# Redesigning a nanobody against a Desulfatibacillum OB-fold protein

The surface under study is a patch of β-strands and adjoining loops, where hydrophobic side chains lie among charged ones. It belongs to a tRNA/helicase-type nucleic acid binding OB-fold protein from Desulfatibacillum, and the binder covering it is a nanobody. All structures, and all gains or losses in binding, are computed rather than measured.

Target: MEPEVWEKGCMESDRIRWCEDGRYVKACGRVIIIHTPPTKSGKRVMFITLEDARGLFDVTVFENVSKRCAKIVLSQTVLVVEGVVNRFGLRGVSILARNIRASRRAND

Starting nanobody: QVQLVESGGGLVQAGDSLRLACAASGITSNNYAIGWFRQAPGKEREYIARILLRNDSTYYADSVKGRYTISRDNAKNTAYLQMNSLKPEDTANYYCAAVDVGLGREGLGTFDYWGQGTQVTVSS

The two are predicted to dock like this:
């Protein structure tokens, strides 16, 4: 079996789950769910669940990145996310996005 | 609390079909994904399929695409994995798993809840 390669250098979701807090990672996945709940401050936060060949992973997007990438996130099937691993609670893992872009290979 | 129990595993011959069931309890909303994983001896666990309860959207790994079909009944308590054209390399323990993909979930990992597994053995 040869997996579909969306982007070079992406860490797979089942490896991201075990990364130490603060590790910089690059991940690629198909958009499954986007949540943009209201906040008391009015600042926009976006929560995205993505899927790759190994499973699901979560991305948290704070206002500064969300303002740049909202149209991409809402219009594209496959995203490339770069950011830092954030561990929270007992088992929580999310990528705090520093940059999000469309995958070039999603248009092939 | 979400609990998952797999059933339907067994010994079959290459080319046969087999249907696995995942009985789920404690799922209280449509914001869950139910997935199937498998693990052969000495190999890493492989994510093979999932269904989103909100809209029945499905995903299949390339290794099983075209041969396996995931589904669920309308009662939302059981997911199924129909496995056709089975091969010896499909031999593995099969696990169902669940995760809340909606708002308010805590401890987000790839999948948070796991069944005990059911063995599928495909002889040539």
């Amino acid at each position: 079996m040869e997996p579909e390669v969306w982007e070079k250098g992406c860490m797979e979701s089942d490896r991201i789950r075990w990364c130490e807090d603060g590790r910089y990672v690059k991940a690629c996945g198909r958009v499954i769910i986007i949540h943009t709940p209201p906040t008391k401050s009015g600042k926009r936060v976006m929560f995205i669940t993505l899927e790759d060949a190994r499973g699901l992973f979560d991305v948290t997007v704070f206002e500064n990145v969300s303002k740049r990438c909202a149209k991409i996130v809402l219009s594209q099937t496959v995203l490339v996310v770069e950011g830092v691993v954030n561990r929270f609670g007992l088992r929580g893992v999310s990528i705090l996005a520093r940059n999000i872009r469309a995958s070039r290979r999603a248009n092939d | 609390q979400v609990q998952l129990v797999e059933s339907g595993g067994g010994l079959v011959q290459a080319g046969d079909s087999l249907r696995l069931a995942c009985a789920a309890s404690g799922i209280t909303s449509n914001n869950y994904a139910i997935g199937w994983f498998r693990q052969a001896p000495g190999k890493e666990r492989e994510y093979i399929a999932r269904i989103l309860l909100r809209n029945d959207s499905t995903y299949y790994a390339d290794s099983v695409k075209g041969r396996y079909t995931i589904s669920r009944d309308n009662a939302k308590n059981t997911a199924y994995l129909q496995m056709n054209s089975l091969k010896p390399e499909d031999t593995a323990n099969y696990y169902c798993a669940a995760v809340d993909v909606g708002l308010g979930r805590e401890g987000l990992g790839t999948f948070d809840y796991w069944g005990q597994g059911t063995q599928v053995t495909v002889s040539s």

Numbering is sequential along each chain rather than by an antibody scheme. Initially, framework residues E44, R45 and Y47 meet the target loop around R54. In CDR2, R50 forms a salt bridge with target E51, while in CDR3, V101 and F111 rest on target I33 and L56, respectively. Each round alters the parent sequence, meaning the best design so far.

## Round 1: G109S

G109, in CDR3, only grazes target D58. G109S is evaluated for its effect on binding, and the prediction is strongly favorable.

The serine hydrogen-bonds to target T49 and D58 and also engages D58 through its backbone. Nearby, binder G107 and L108 gain backbone hydrogen bonds to target V93 and D58, and R105 settles against target P37. The small hydroxyl side chain probably anchors the loop, letting its neighbors engage. This variant becomes the parent sequence.

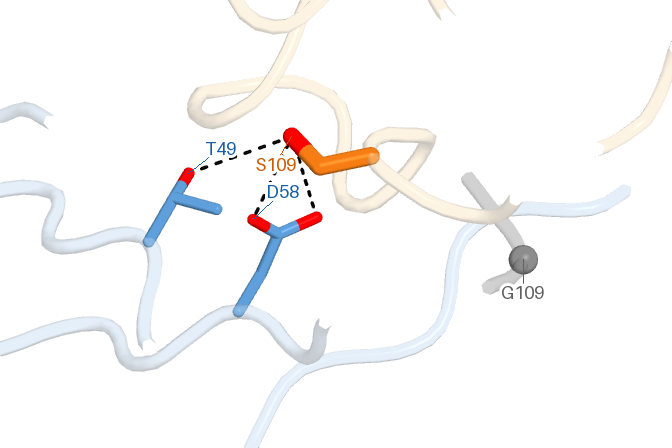
G109S beside target T49 and D58, with the old side chain gray, the new one orange and target residues blue, as in all close-ups. Each close-up shows one of several predicted models, with close polar atoms joined by dashes; only those that persist from model to model count as bonds in the text.

## Round 2: L52H + Y59A + G102Y + S109T

In CDR2, L52 contacts target I32 and Y59 contacts target E51. In CDR3, G102 brushes target H35 and S109 bonds to target T49 and D58. The computed call on the combination: far worse.

No reliable pose emerges. Lost packing or crowding in CDR3 could be responsible, but the substitutions cannot be separated.

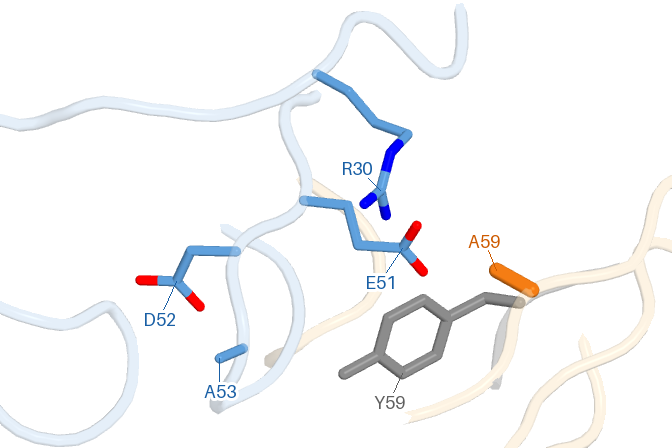
Y59A overlaid on the parent pose, near target R30, E51 and A53.

## Round 3: S109D

S109 offers its hydroxyl to target T49 and D58. Once it becomes aspartate, binding is expected to fall sharply relative to the parent sequence.

The model cannot place this variant with confidence. A carboxylate would lack the serine's hydrogen-bond donor and probably repel target D58.

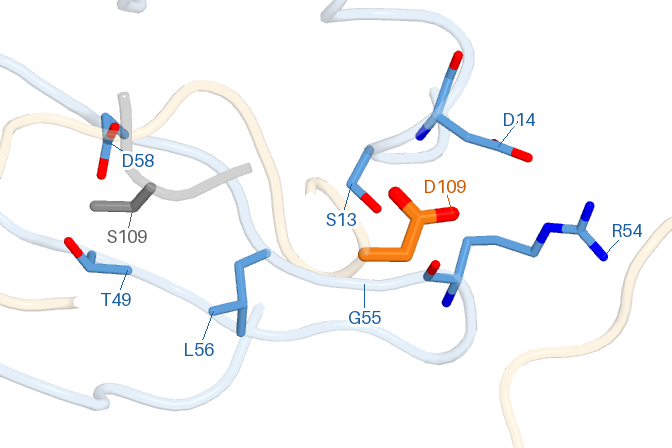
S109D overlaid on the parent pose, near target T49, L56 and D58.

## Round 4: D56N + V101I + S109G + T110S

Binder D56, in CDR2, has no lasting contact. V101 meets target I33 and H35, S109 bonds to target T49 and D58, and T110 leans on target R17. With these substitutions, the binder is predicted to bind less avidly.

N56 remains free and I101 keeps the valine's contacts, but G109 and S110 scarcely reach the target. Binder R105 and L108 also lose their contacts with target P37 and D58. Undoing round 1 is the likeliest cause, although the other changes may contribute.

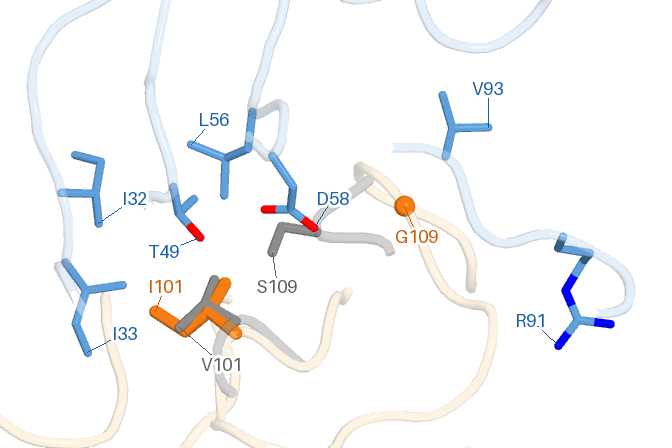
S109G and V101I, with target I32, I33, T49 and D58.

## Round 5: G107R

G107, in CDR3, forms a backbone-to-backbone hydrogen bond with target V93. Assessed computationally, G107R greatly underperforms the parent sequence.

It yields no dependable complex. Glycine permits close approach and unusual backbone angles, and arginine may deny the loop either.

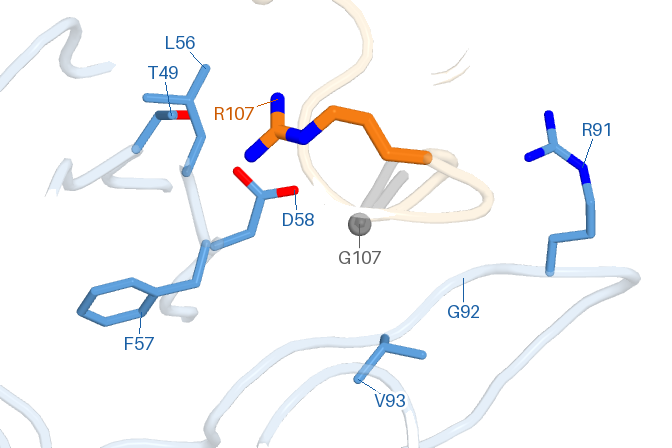
G107R overlaid on the parent pose, near target D58, R91 and V93.

## Round 6: G102P + G104P + G107D + S109N

Within CDR3, G102 lightly touches target H35, and G104 skims target F47, T49 and D58. G107 and S109 make the hydrogen bonds described above. Predicted binding by this variant trails far behind that of the parent sequence.

Its position on the target is unresolved. The prolines could distort the loop, but both hydrogen-bonding positions change too, so the cause is uncertain.

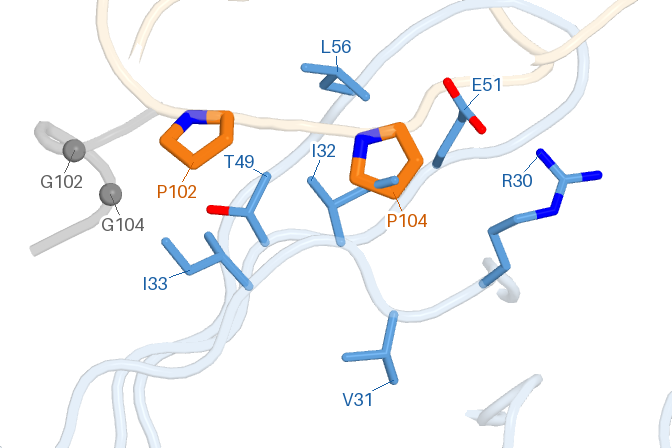
G102P and G104P overlaid on the parent pose, near target I32, I33 and T49.

## Round 7: D112G

D112, in CDR3, forms salt bridges with target R17 and R91. D112G is evaluated, and the predicted effect on binding is strongly unfavorable.

Glycine makes no persistent contact, and the interactions that binder R105, G107 and L108 gained in round 1 disappear. The aspartate therefore seems both to complement positive charge and to hold the loop in place.

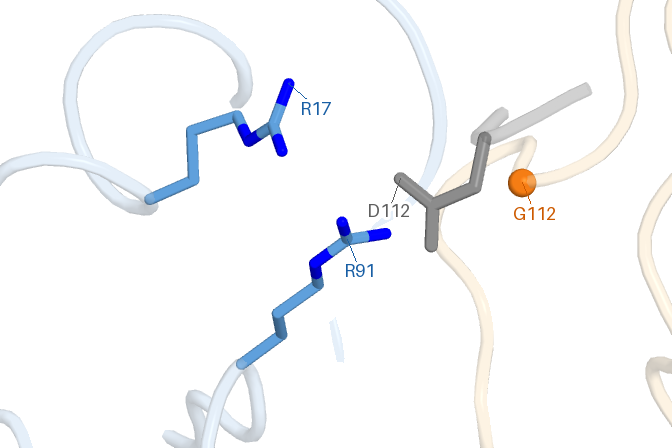
D112G with target R17 and R91.

## Round 8: G107D + L108P + T110F + D112N

In CDR3, G107 and L108 bond through their backbones to target V93 and D58. L108 also contacts target R91, T110 contacts target R17, and D112 pairs with both arginines. The computed call: much worse.

No trustworthy pose is found. Proline lacks a backbone NH and asparagine lacks a charge, so several interactions are plausibly lost together.

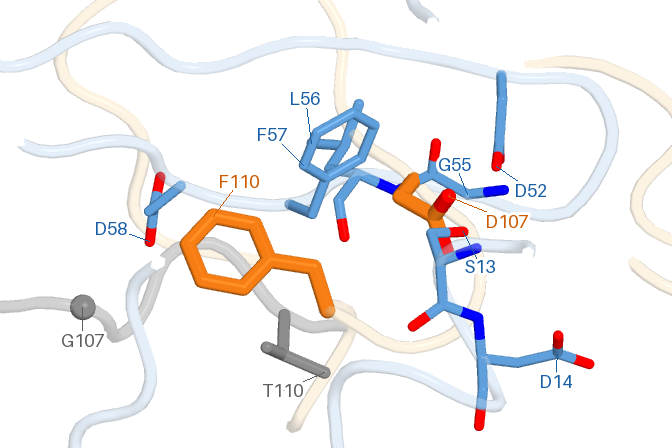
T110F and G107D overlaid on the parent pose, near target D14, L56 and D58.

## Round 9: R54L + G102D + G107I + D112G

Binder R54, in CDR2, lies against target I33. G102 grazes target H35, G107 bonds to target V93, and D112 bridges to target R17 and R91. With all four replaced, binding is expected to decrease steeply.

The docking is again uncertain. D112G is costly by itself, so this round says little about the other substitutions.

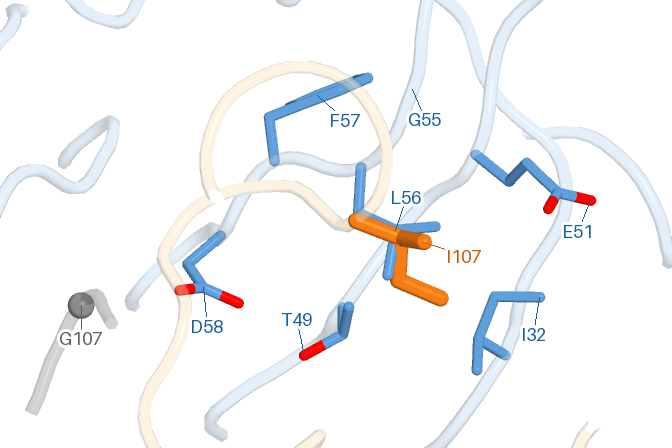
G107I overlaid on the parent pose, near target T49, L56 and D58.

## Round 10: Y59D

Y59, in CDR2, rests against target E51. With Y59D, the model suggests, the binder may well bind far less avidly.

No convincing complex forms. Aspartate would shorten the side chain's reach and bring negative charge near the target glutamate, and either could explain the loss.

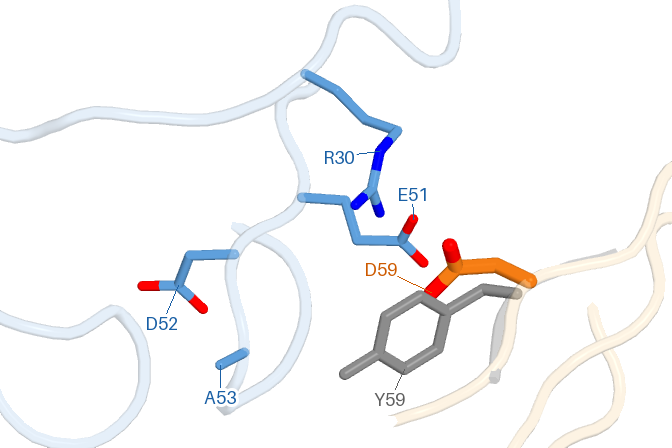
Y59D overlaid on the parent pose, near target R30, E51 and D52.

## Round 11: V101I

V101 contacts target I33, and a backbone hydrogen bond links it to target H35. Assessed alone, V101I is predicted to perform like the parent sequence.

Isoleucine preserves both interactions, its extra carbon apparently tolerated but adding little. This strengthens the suspicion that S109G drives the loss in round 4. The parent sequence keeps valine.

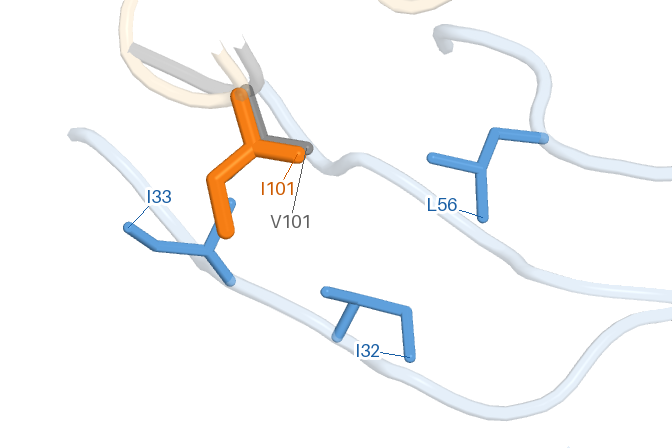
V101I with target I32, I33 and L56.

## Round 12: R50Y

R50, in CDR2, forms a salt bridge with target E51 while sitting near the like-charged target R30. Modelled binding by R50Y falls far short of that of the parent sequence.

The variant has no well-defined pose. Tyrosine cannot form the salt bridge and may fit the space poorly, apparently outweighing any relief of repulsion.

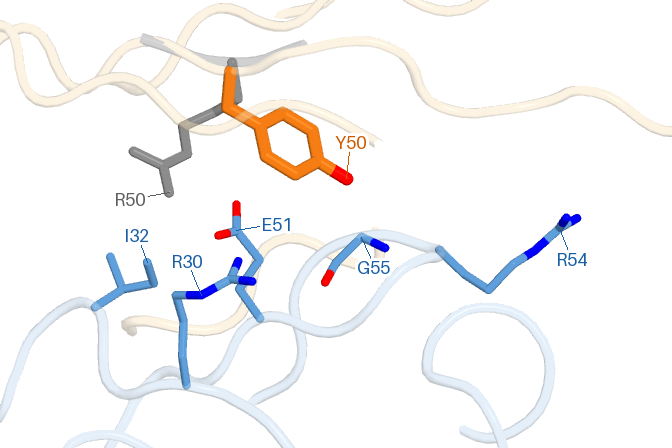
R50Y overlaid on the parent pose, near target R30, I32 and E51.

## Round 13: A33L

Binder A33, in CDR1, makes no consistent contact with the target. A33L is evaluated for its effect on binding, and the prediction is favorable.

Leucine reaches target L56, probably covering hydrophobic surface that alanine leaves open. Binder L103 gains contacts with target H35 and P37, and E106 with target F47, while R45, Y47 and L52 lose contacts with target R54, A53 and I32, respectively. A33L joins G109S in the parent sequence.

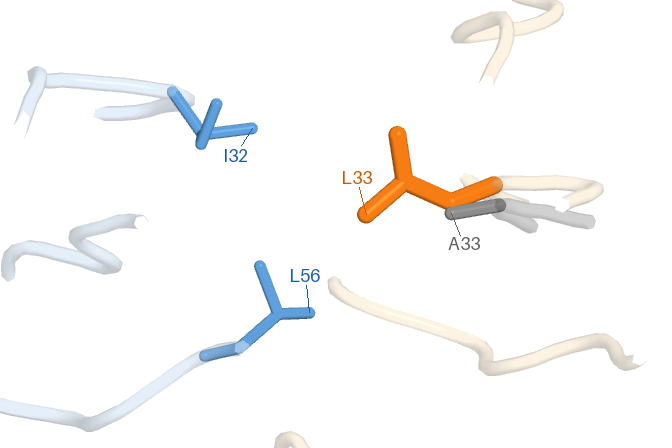
A33L with target I32 and L56.

## Round 14: V101Y

V101 still meets target I33 and H35. The computed call on V101Y: far worse.

Tyrosine touches target I33, but the backbone bond to H35 is gone, the binder shifts, and L103 and E106 lose their recent gains. Since isoleucine is tolerated, the aromatic ring is probably too bulky here.

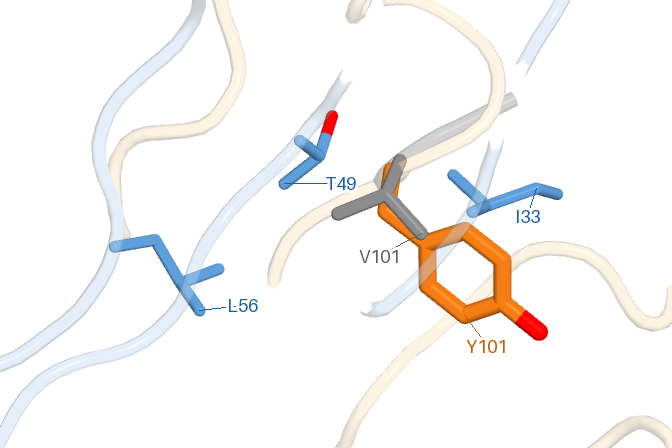
V101Y with target I33, T49 and L56.

## Round 15: Y59R + D100Q + V101L + E106L

Y59 contacts target E51. In CDR3, D100 has no regular partner, V101 meets target I33 and H35, and E106 lies on target F47. Once these substitutions are made, binding is expected to increase relative to the parent sequence.

R59 lies against target R30 despite their like charges, and Q100 remains free. L101 contacts target I32 instead, and L106 skims target F88, G92 and V93. Binder V99 takes over from F111 on target L56, R45 and Y47 recover their lost contacts, and L103 leaves target P37.

Repacking may help, as may reducing negative charge near the target's acidic residues, but no single substitution can be credited. All four are carried forward.

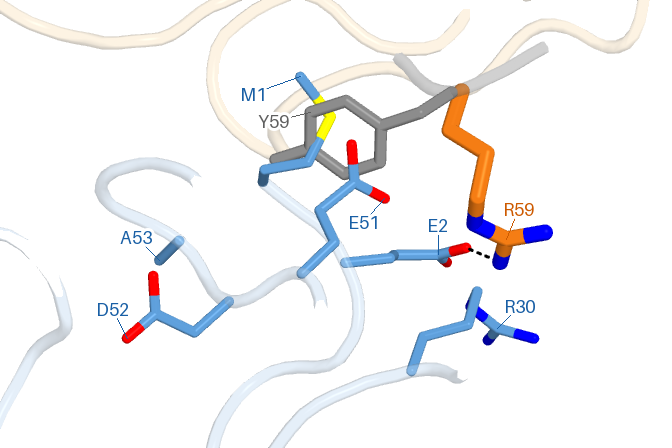
Y59R with target M1, E2, R30 and E51.

## Round 16: R50K

R50 now touches target M1 and keeps its salt bridge with target E51. With R50K, the binder is predicted to bind much less avidly.

Lysine retains the salt bridge but not the packing, and the pose moves. Binder N31, R54 and L101 come to rest on target I33, while L33 leaves target L56, and E44 and R45 release target R54. Together with R50Y, this suggests that arginine's reach and flat guanidinium group matter alongside its charge.

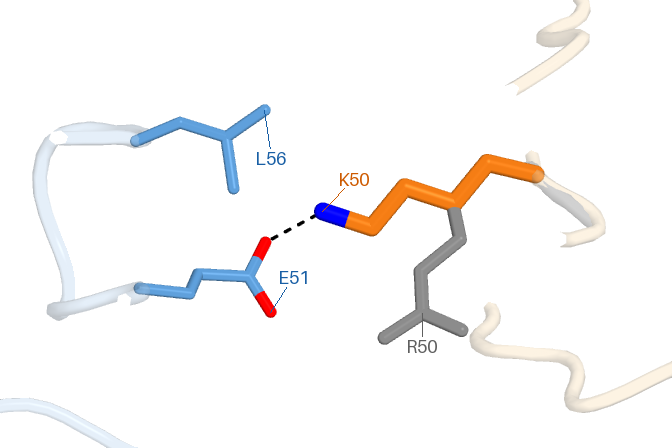
R50K with target E51 and L56.

## Round 17: L103M

L103, in CDR3, now makes only glancing contact with target D58. Assessed in the model, L103M performs about as well as the parent sequence.

Methionine is equally peripheral, which probably explains why the exchange matters so little. Leucine is retained.

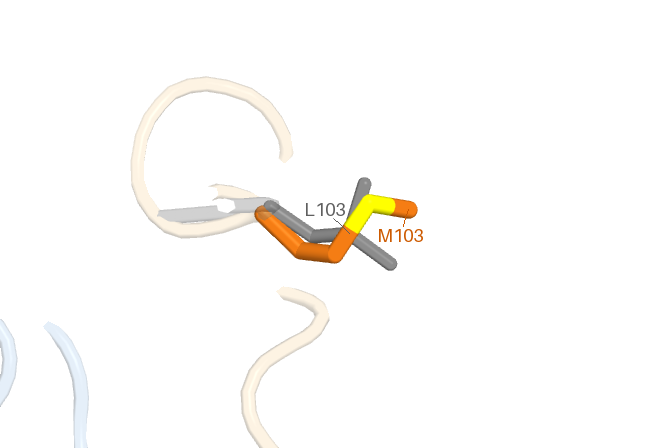
L103M, with no target residue close enough to be drawn.

## Round 18: S109Q

S109 bonds to target T49 and D58 and lies against target L56. Predicted binding by S109Q lags far behind that of the parent sequence.

Glutamine loses those bonds and contacts target R91 instead. Binder L101 and F111 gain hydrophobic contacts, but V99, G107 and L108 lose interactions. As glycine and aspartate also fare poorly, the site seems to need a short, neutral hydrogen-bond donor.

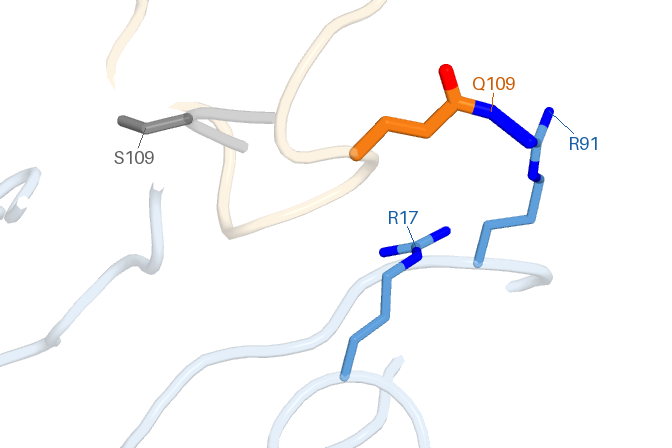
S109Q with target R17 and R91.

## What the target asks of a binder

The best design comes from round 15 and carries A33L + Y59R + D100Q + V101L + E106L + G109S. It is predicted to bind far better than the starting nanobody, with a confidently modelled interface.

Final nanobody: QVQLVESGGGLVQAGDSLRLACAASGITSNNYLIGWFRQAPGKEREYIARILLRNDSTRYADSVKGRYTISRDNAKNTAYLQMNSLKPEDTANYYCAAVQLGLGRLGLSTFDYWGQGTQVTVSS

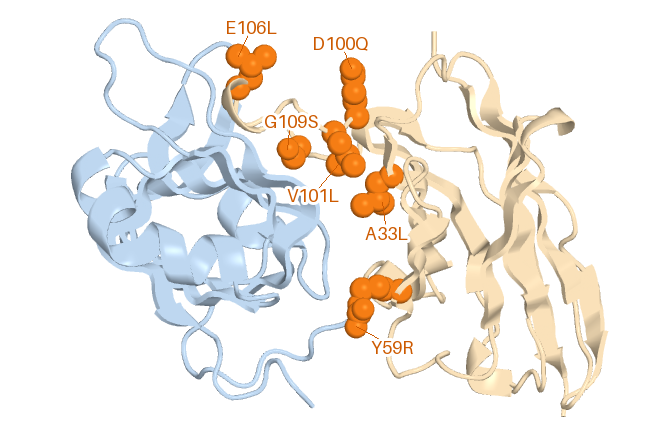
The final complex, with the target pale blue, the binder pale orange and side chains that differ from the start as orange spheres.

The predictions favor a CDR3 that fits closely against the target's strands: serine at 109 for target T49 and D58, glycine at 107 beside target V93, and aspartate at 112 opposite target R91. They also favor arginine at 50 for target E51, next to the framework contacts of E44, R45 and Y47 with the loop around target R54.

Medium-sized aliphatic side chains suit the hydrophobic patch, with leucine at binder position 33 for target L56 and valine, isoleucine or leucine at 101 near target I32 and I33. Leucine at 101 and arginine at 59 are supported only in combination, while position 103 accepts leucine or methionine.

The predictions disfavor aspartate at 59 or 109, glutamine at 109, a large side chain at 107 and an aromatic ring at 101. They also argue against removing the D112 side chain or replacing R50, even with lysine.